The target was a DUF551 domain-containing protein from Enterobacteriaceae, possibly a single domain of the full protein. Its binding site consisted almost entirely of loops, with a mixture of hydrophobic, polar and charged side chains. The binder was an antibody Fv.

Target sequence: PEAAGNSPVTPDGWISCSELMPDTKTAVLVAVEFGRKGDWRMKWATYIPGHPDANDGWIIPGASWKPSHWMPLPEPPL

Starting heavy and light chains: VH: QVQLVQSGAEVKKPGASVKVSCKAFGYTFTERAMHWVRQAPGQGLEWVGWILPRNGYTRYAQKFQGRVTMTRDTSISTAYMELSRLRSDDTAVYYCARVVSGDNAYFDSWGQGTMVTVSS VL: DIQMTQSPSSVSASVGDRVTIACQASQYISNYRNWYQQRPGKAPQLLIYAASKLASGVPSRFSGSGSGTDFTLTINSLQPEDFATYYCQQTYNQRSTFGGGTKLEIK

Co-folded model of the target and the binder:
């Protein structure tokens, strides 16, 4: 059971950064839960460790927080 | 104590398939990716692919695409690698390895290896 | 894929020598560079991760250095137990690759 294992259950498609980081230079969706339970912030981002504009390897337009999870971008419309 | 224990040696004929298992001990199996690496006799290390035990996602090296399938059974903390249409140049020791990911990535624990011999 | 070119393919040295093994990546890989030691008949073991950090239990005579695409493993004051094959690895992307290996023989 999830409670007995003390591991959070992630929604389908989300990958924990502690499990695997995305391919570098690939745009992905990222997420992190802020201090309030359920207050997930989501943005697109690119993982480019060593890039001068990156924070902890991430480039997130308009944000500097550190993602805890990522998933592939959905297919574009059309 | 993290430990990865692999299935025993296999002898196969060309064209057959082989399925190697890797049972994880000493950590939560679904928290880390598992990689497979092979080493032909007298040769270097060759990355085969990875699997995410939590959701079953995989990525394979291009040369193995279409011939390798990685699966897992989270109820027994075991990862599997199956290689089909075996050729003599698939003769190698196959290793599973756990990755530590986050601010960096590296293989901190390796299985003991499984020798797969493909001969006529 | 990111190619890792490792040299030399083999080296012979005496106890007490300083040995340097080189590795070159085909593109920038940040500090996602690791080194493994493999003794005959055994699985590889992590030696150095994140470019220069020693894995648990690894003696301080081992060090990793370099920047950009060129980096090295150095063994200061070679010991008899250092007879092994050494591999560099990049983990900058999800398709990890290894160098070709360097077999170190003790004279």
């Amino acid at each position: 059971p999830e409670a007995a294992g003390n591991s959070p259950v992630t929604p389908d498609g989300w990958i924990s950064c502690s499990e695997l980081m995305p391919d570098t230079k690939t745009a992905v969706l990222v997420a992190v839960e802020f201090g309030r339970k359920g207050d997930w912030r989501m943005k697109w981002a690119t993982y480019i460790p060593g890039h001068p504009d990156a924070n902890d390897g991430w480039i997130i337009p308009g944000a500097s927080w550190k993602p805890s999870h990522w998933m592939p971008l959905p297919e574009p419309p059309l | 104590q993290v430990q990865l224990v692999q299935s025993g040696a296999e002898v196969k004929k060309p064209g057959a398939s082989v399925k190697v298992s890797c049972k994880a001990f000493g950590y939560t199996f679904t928290e880390r990716a598992m990689h497979w690496v092979r080493q032909a006799p007298g040769q270097g290390l060759e990355w085969v692919g990875w699997i995410l035990p939590r959701n079953g996602y995989t990525r394979y090296a291009q040369k193995f695409q279409g011939r390798v399938t990685m699966t897992r059974d989270t109820s027994i903390s075991t990862a599997y690698m199956e290689l089909s249409r075996l050729r003599s140049d698939d003769t190698a020791v196959y290793y599973c390895a756990r990755v530590v990911s986050g601010d960096n990535a590296y293989f901190d624990s390796w299985g003991q290896g499984t020798m797969v011999t493909v001969s006529s | 894929d990111i190619q890792m070119t490792q040299s030399p393919s083999s080296v012979s040295a005496s106890v007490g020598d300083r040995v340097t093994i080189a590795c070159q990546a085909s593109q920038y890989i940040s500090n996602y560079r690791n080194w493994y030691q493999q003794r005959p008949g055994k699985a590889p073991q992590l030696l150095i991760y994140a470019a220069s950090k020693l894995a648990s239990g690894v003696p301080s005579r081992f060090s990793g250095s370099g920047s950009g695409t060129d980096f090295t493993l150095t063994i200061n004051s070679l010991q008899p137990e250092d007879f092994a094959t050494y591999y560099c690895q990049q983990t900058y992307n999800q398709r990890s690759t290894f160098g070709g290996g360097t077999k170190l023989e003790i004279k």

None of these antibodies was made or assayed, so every structure and binding effect is a prediction. Residues are numbered sequentially along each chain, not by an antibody convention. Each variant was compared with the reference, the best design up to that point.

## Light 28 to asparagine

Replacing light tyrosine 28 with asparagine left computed binding about the same. The tyrosine had rested against target Gly50, whereas asparagine found no steady partner, suggesting that this contact contributed little. The starting design remained the reference.

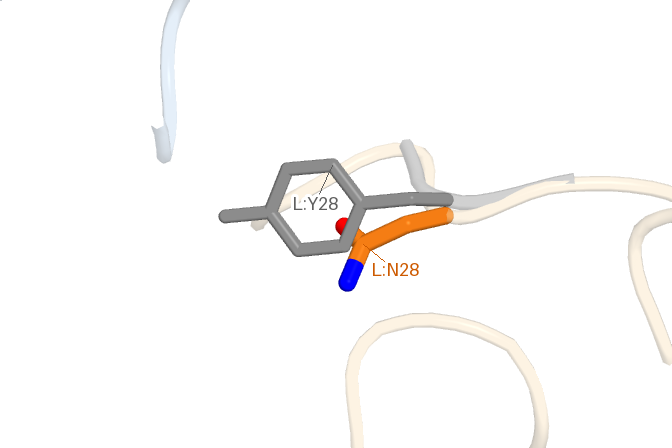
Light tyrosine 28 (gray) to asparagine (orange), with no target residue, otherwise shown in blue, close enough to draw. Each close-up shows one of several predicted models, with close polar atoms joined by dashes; some don't hold up in repeat predictions, and the text doesn't count them.

## Heavy 59 to leucine

With heavy arginine 59 changed to leucine, computed binding went down sharply. This CDR-H2 arginine had formed a salt bridge with target Asp23, which a shorter, uncharged side chain cannot do. That loss was the likely cause, although the variant could not be reliably placed on the target. Arginine stayed.

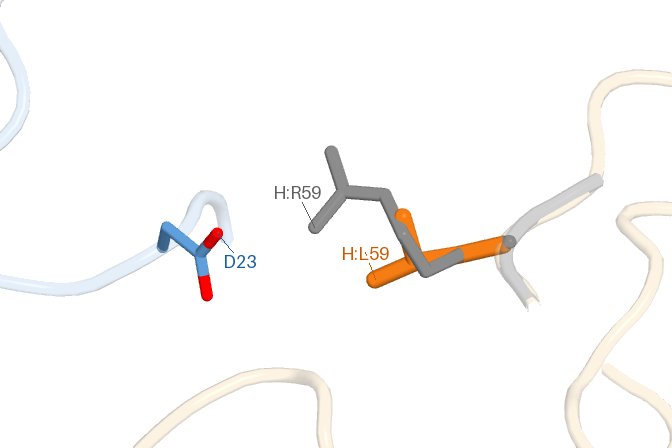
Heavy arginine 59 to leucine, overlaid on the earlier pose beside target Asp23.

## Heavy 103 to lysine

Changing heavy aspartate 103 to lysine, in CDR-H3, made little difference to computed binding. A salt bridge to target Lys66 gave way to one with target Asp56, plus contact with target Met21. As the pose shifted, heavy Gly102 gained a backbone hydrogen bond to target Ser18 and heavy Ser101 lost its bond to the Met21 backbone. Gains and losses may have cancelled, and the reference was unchanged.

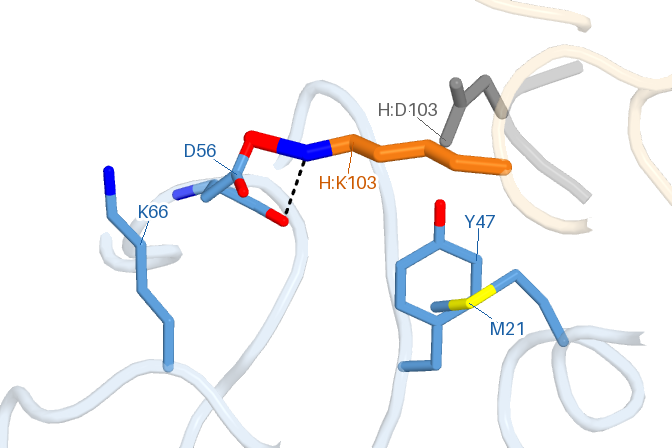
Heavy aspartate 103 to lysine, with target Met21, Tyr47, Asp56 and Lys66.

## Heavy 55 to serine

Computed binding held level when heavy asparagine 55 became serine. Asparagine had only grazed target Ile15, and serine did no more with target Val9, so little seemed to be at stake. The replacement was not kept.

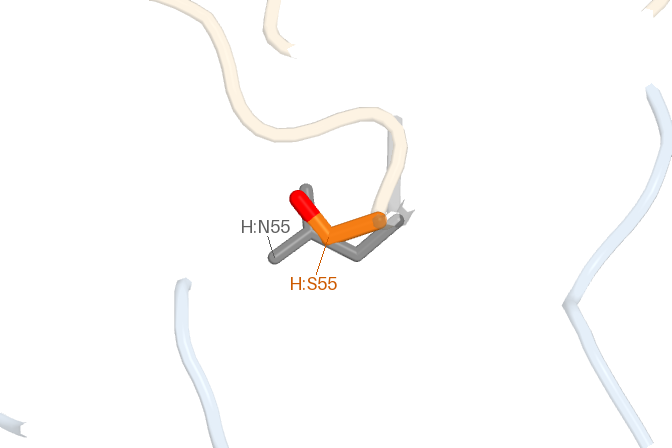
Heavy asparagine 55 to serine, with no target residue near enough to show.

## Heavy 33 to valine

Heavy alanine 33 to valine, in CDR-H1, sent computed binding up. Alanine had scarcely reached target Glu19, but valine sat against target Leu20. Heavy Arg54 took over from heavy Leu52 in pressing against Glu19, while heavy Tyr57 left target Ile15 and heavy Ser101 lost its hydrogen bond to target Met21. Better hydrophobic cover for Leu20 probably outweighed those losses. This variant became the reference.

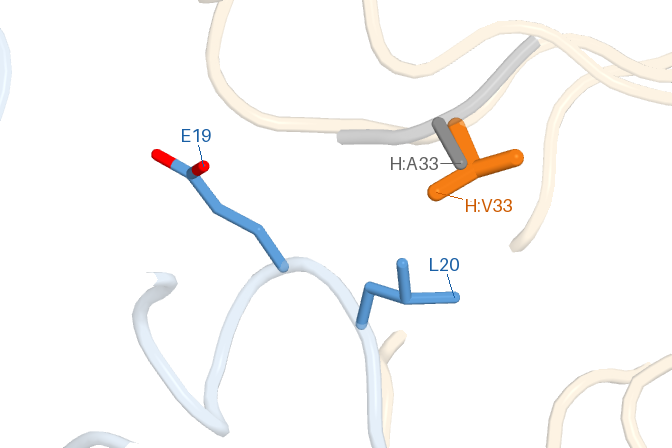
Heavy alanine 33 to valine, beside target Glu19 and Leu20.

## Heavy 102 to aspartate

Computed binding fell steeply on changing heavy glycine 102 to aspartate. In the reference, the glycine backbone was hydrogen-bonded to that of target Ser18. So close an approach may have left little room for a side chain, particularly an acidic one near target Glu19, but there was no dependable pose to confirm this. Glycine was retained.

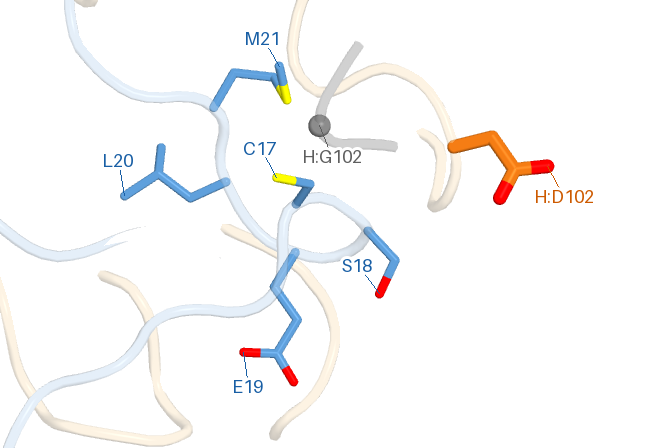
Heavy glycine 102 to aspartate, overlaid on the earlier pose with target Cys17 through Met21.

## Heavy 55 to valine

Heavy asparagine 55 to valine produced no appreciable change in computed binding. Like serine, valine traded a glancing contact with target Ile15 for one with target Val9. Nearby, heavy Leu52, Arg54 and Tyr57 picked up contacts with target Glu19, the Trp14 backbone and Ile15, respectively, without evident benefit. The reference stood.

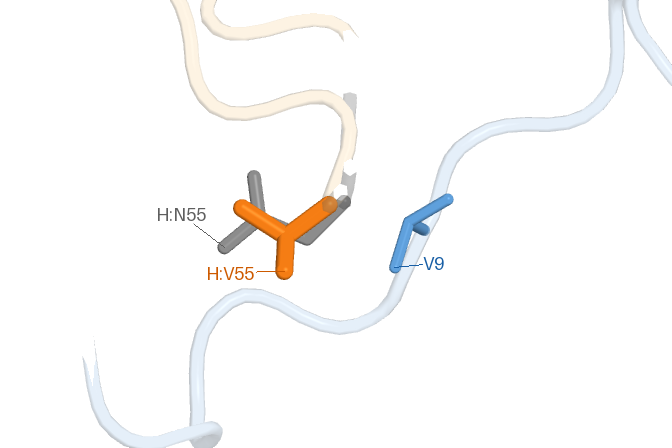
Heavy asparagine 55 to valine, near target Val9.

## Heavy 33 to alanine, light 32 to proline

Combining heavy valine 33 to alanine with light tyrosine 32 to proline drove computed binding far down. Alanine gave up target Leu20, and proline kept neither the tyrosine's hydrogen bond to target Tyr47 nor its contact with target Pro49. The pose shifted, and light Tyr92 came away from target Thr24. Proline may also have distorted CDR-L1, but its share of the loss was not isolated. Neither replacement was kept.

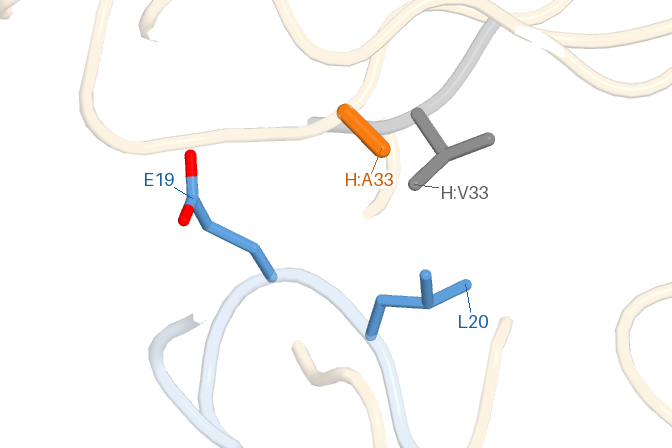
Heavy valine 33 to alanine, with target Glu19 and Leu20.

## Heavy 103 to lysine, light 32 to phenylalanine

Computed binding went up when heavy aspartate 103 to lysine was paired with light tyrosine 32 to phenylalanine. In this reference the aspartate only skimmed target Cys17 and Met21. Lysine lay against Met21 and formed a salt bridge with target Asp56, despite the nearby positive charge of target Lys66. Phenylalanine preserved the contact with target Pro49 without the hydrogen bond to target Tyr47.

Lysine alone had been neutral in an earlier background and phenylalanine was never tried alone, so neither could be given the credit. Both entered the new reference.

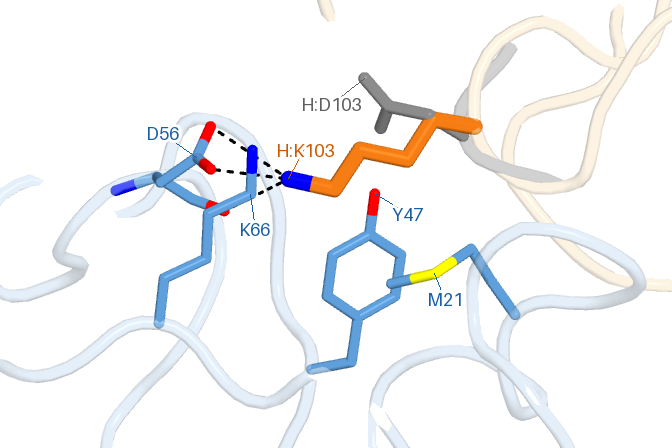
Heavy aspartate 103 to lysine, among target Met21, Tyr47, Asp56 and Lys66.

## Heavy 57 to histidine, light 28 to glutamate

Together, heavy tyrosine 57 to histidine and light tyrosine 28 to glutamate left computed binding roughly where it was. Here the tyrosines had contacted target Ile15 and Gly50, respectively, and in the shifted pose neither successor held a steady contact. Both rings appeared dispensable in this background, but the variant was not carried forward.

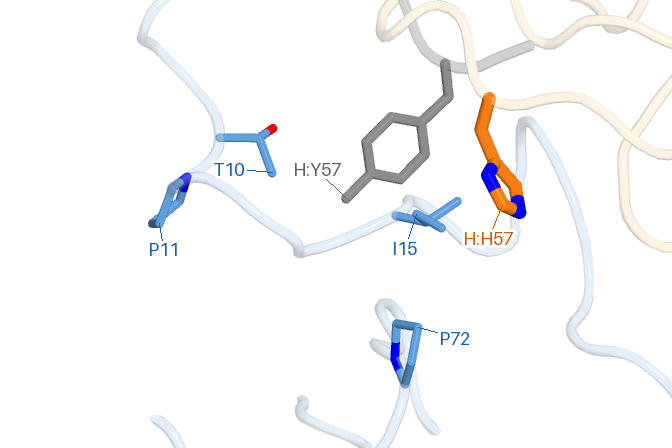
Heavy tyrosine 57 to histidine, with target Thr10, Pro11, Ile15 and Pro72.

## Light 92 to phenylalanine

Light tyrosine 92 to phenylalanine, in CDR-L3, brought computed binding down. The ring still lay against target Thr24 and Pro49, but without a hydroxyl it could not hydrogen-bond to the Pro49 backbone. That bond most likely accounted for the difference, and tyrosine stayed.

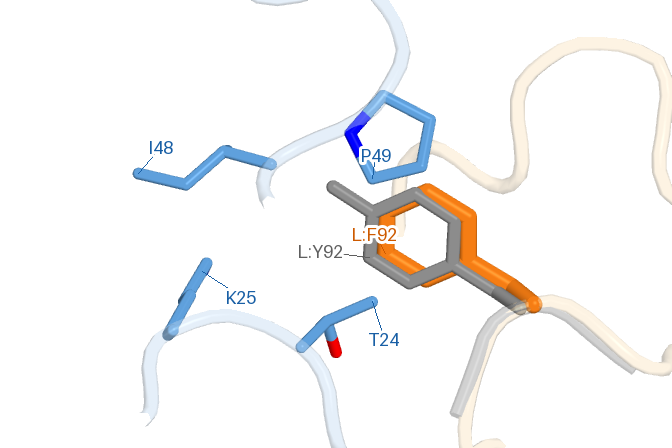
Light tyrosine 92 to phenylalanine, with target Thr24, Lys25, Ile48 and Pro49.

## Heavy 50 to phenylalanine

When heavy tryptophan 50 became phenylalanine, computed binding rose. Either ring contacted target Leu20, but now heavy Tyr57 also reached target Leu20 and Trp70, and light Asn93 hydrogen-bonded to target Thr24. The smaller ring in CDR-H2 may have let the surrounding residues settle closer. This variant became the reference.

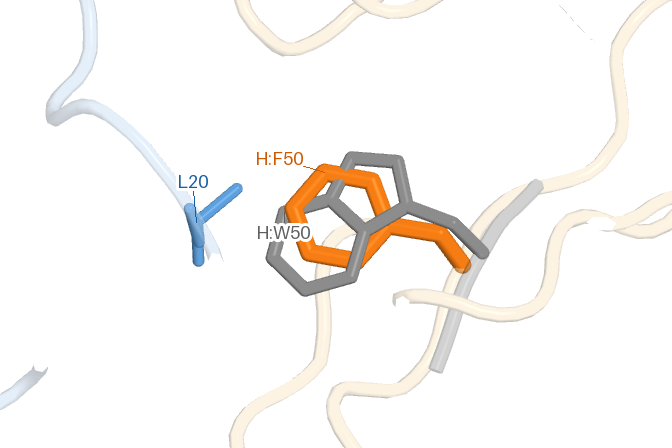
Heavy tryptophan 50 to phenylalanine, beside target Leu20.

## Light 94 to phenylalanine

A large drop in computed binding followed the change of light glutamine 94 to phenylalanine. Glutamine had run along target Pro22 and Asp23, hydrogen-bonding to the target Met21 backbone and, through its own backbone, to Asp23. Phenylalanine contacted only target Leu20, which heavy Leu52 no longer reached, and light Asn93 lost its bond to target Thr24. New CDR-H2 contacts apparently could not make up for this polar network. Glutamine was retained.

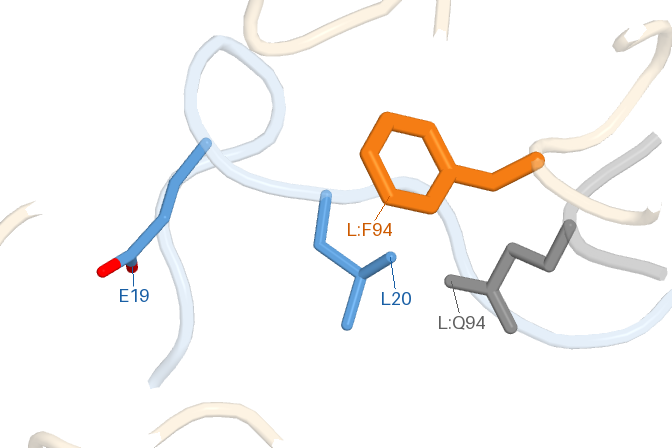
Light glutamine 94 to phenylalanine, with target Glu19 and Leu20.

## Heavy 58 to isoleucine, light 28 to asparagine

Computed binding hardly moved with heavy threonine 58 to isoleucine plus light tyrosine 28 to asparagine. Isoleucine met target Ala3 where threonine had brushed target Pro8, while asparagine again let go of target Gly50. Heavy Leu52 also switched from target Leu20 to Glu19. These exchanges seemed minor or offsetting, and neither replacement was adopted.

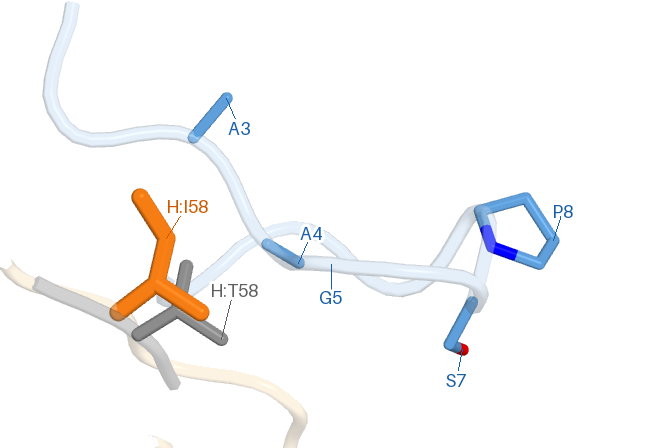
Heavy threonine 58 to isoleucine, with target Ala3, Ala4, Gly5, Ser7 and Pro8.

## Heavy 102 to arginine, light 93 to aspartate

With heavy glycine 102 changed to arginine and light asparagine 93 to aspartate, computed binding went down. Arginine lay against target Ser18 and Glu19 and bonded to the target Cys17 backbone, but glycine's backbone pairing with Ser18 was gone. Aspartate kept the hydrogen bond to target Thr24 while bringing negative charge close to target Asp23. The lost pairing, the repulsion or both could have been responsible. The reference was unchanged.

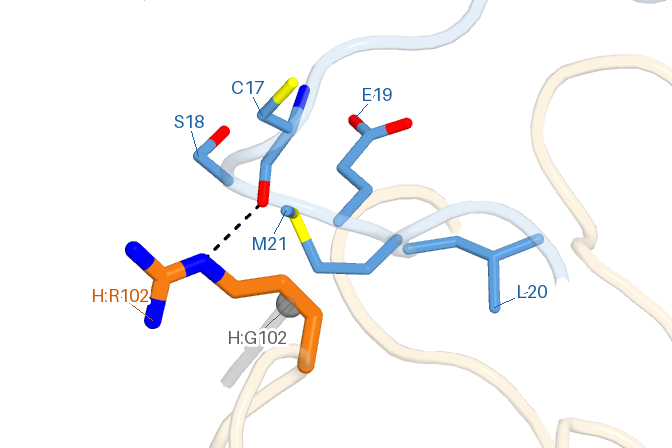
Heavy glycine 102 to arginine, alongside target Cys17 through Met21.

## Light 92 to valine

Light tyrosine 92 to valine took computed binding a long way down. Valine held none of the tyrosine's contacts with target Thr24 and Pro49, and in the shifted pose heavy Val33 and Leu52 came off target Leu20. Set beside the milder loss with phenylalanine, this suggested that the ring mattered as well as the hydroxyl. Tyrosine was kept.

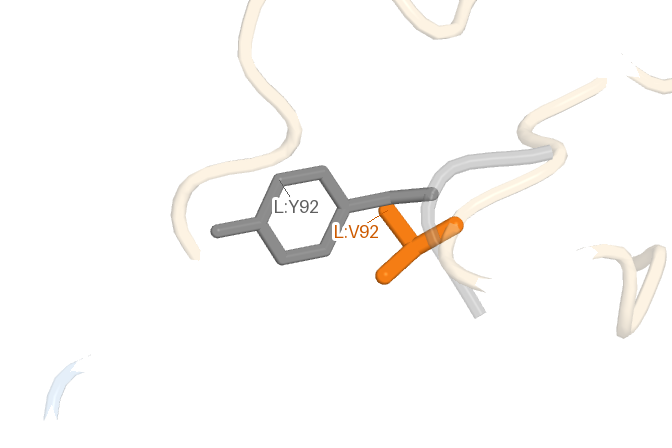
Light tyrosine 92 to valine, with no target residue close enough to appear.

## Heavy 101 to histidine

Changing heavy serine 101 to histidine left computed binding essentially unchanged. Both residues made only marginal contact with target Ser18, so the larger side chain apparently found little to engage. Serine remained.

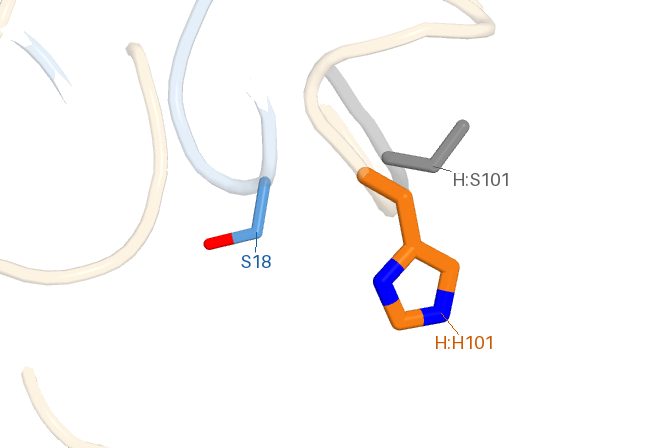
Heavy serine 101 to histidine, near target Ser18.

## The final design and what the target favored

The best design was the reference carrying heavy alanine 33 to valine, heavy tryptophan 50 to phenylalanine, heavy aspartate 103 to lysine and light tyrosine 32 to phenylalanine. Its computed binding was far above that of the start, and its interface was predicted with confidence.

Final heavy and light chains: VH: QVQLVQSGAEVKKPGASVKVSCKAFGYTFTERVMHWVRQAPGQGLEWVGFILPRNGYTRYAQKFQGRVTMTRDTSISTAYMELSRLRSDDTAVYYCARVVSGKNAYFDSWGQGTMVTVSS VL: DIQMTQSPSSVSASVGDRVTIACQASQYISNFRNWYQQRPGKAPQLLIYAASKLASGVPSRFSGSGSGTDFTLTINSLQPEDFATYYCQQTYNQRSTFGGGTKLEIK

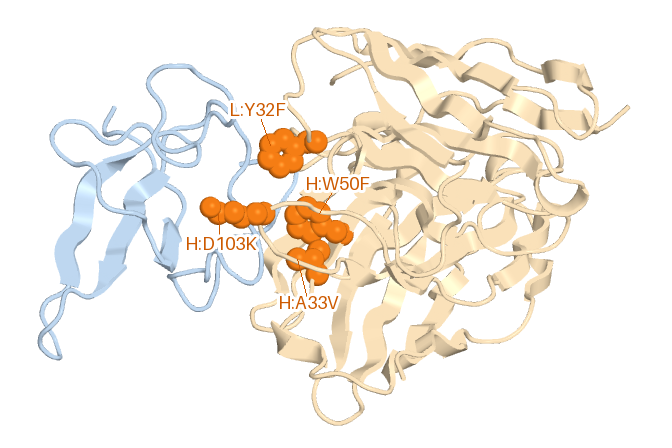
The final complex, with the target in pale blue, the binder in pale orange and the side chains that differ from the start as orange spheres.

The predictions favored a fitted hydrophobic cluster around target Leu20, built from heavy Val33, Phe50, Leu52 and Tyr57. Fit seemed to matter more than bulk, since heavy 33 did better larger and heavy 50 smaller. Around the cluster, positive side chains met the target's acids: heavy Arg54 with Glu19, heavy Arg59 with Asp23 and heavy Lys103 with Asp56. Of these, the evidence was strongest for Arg59.

They also favored hydrogen bonds to the backbone of the target's loops, made by glycine at heavy 102, glutamine at light 94 and tyrosine at light 92. At light 32, an aromatic ring against target Pro49 served without a hydroxyl. Light 28 and heavy 55, 57, 58 and 101 tolerated the replacements tried, although heavy 57 was varied only before it joined the cluster.

The predictions argued against leucine at heavy 59, a bulky aromatic at light 94, removing the hydroxyl or ring at light 92, and adding a side chain, especially aspartate, at heavy 102. Proline at light 32 and aspartate at light 93 also looked unfavorable, though each was seen only alongside another replacement.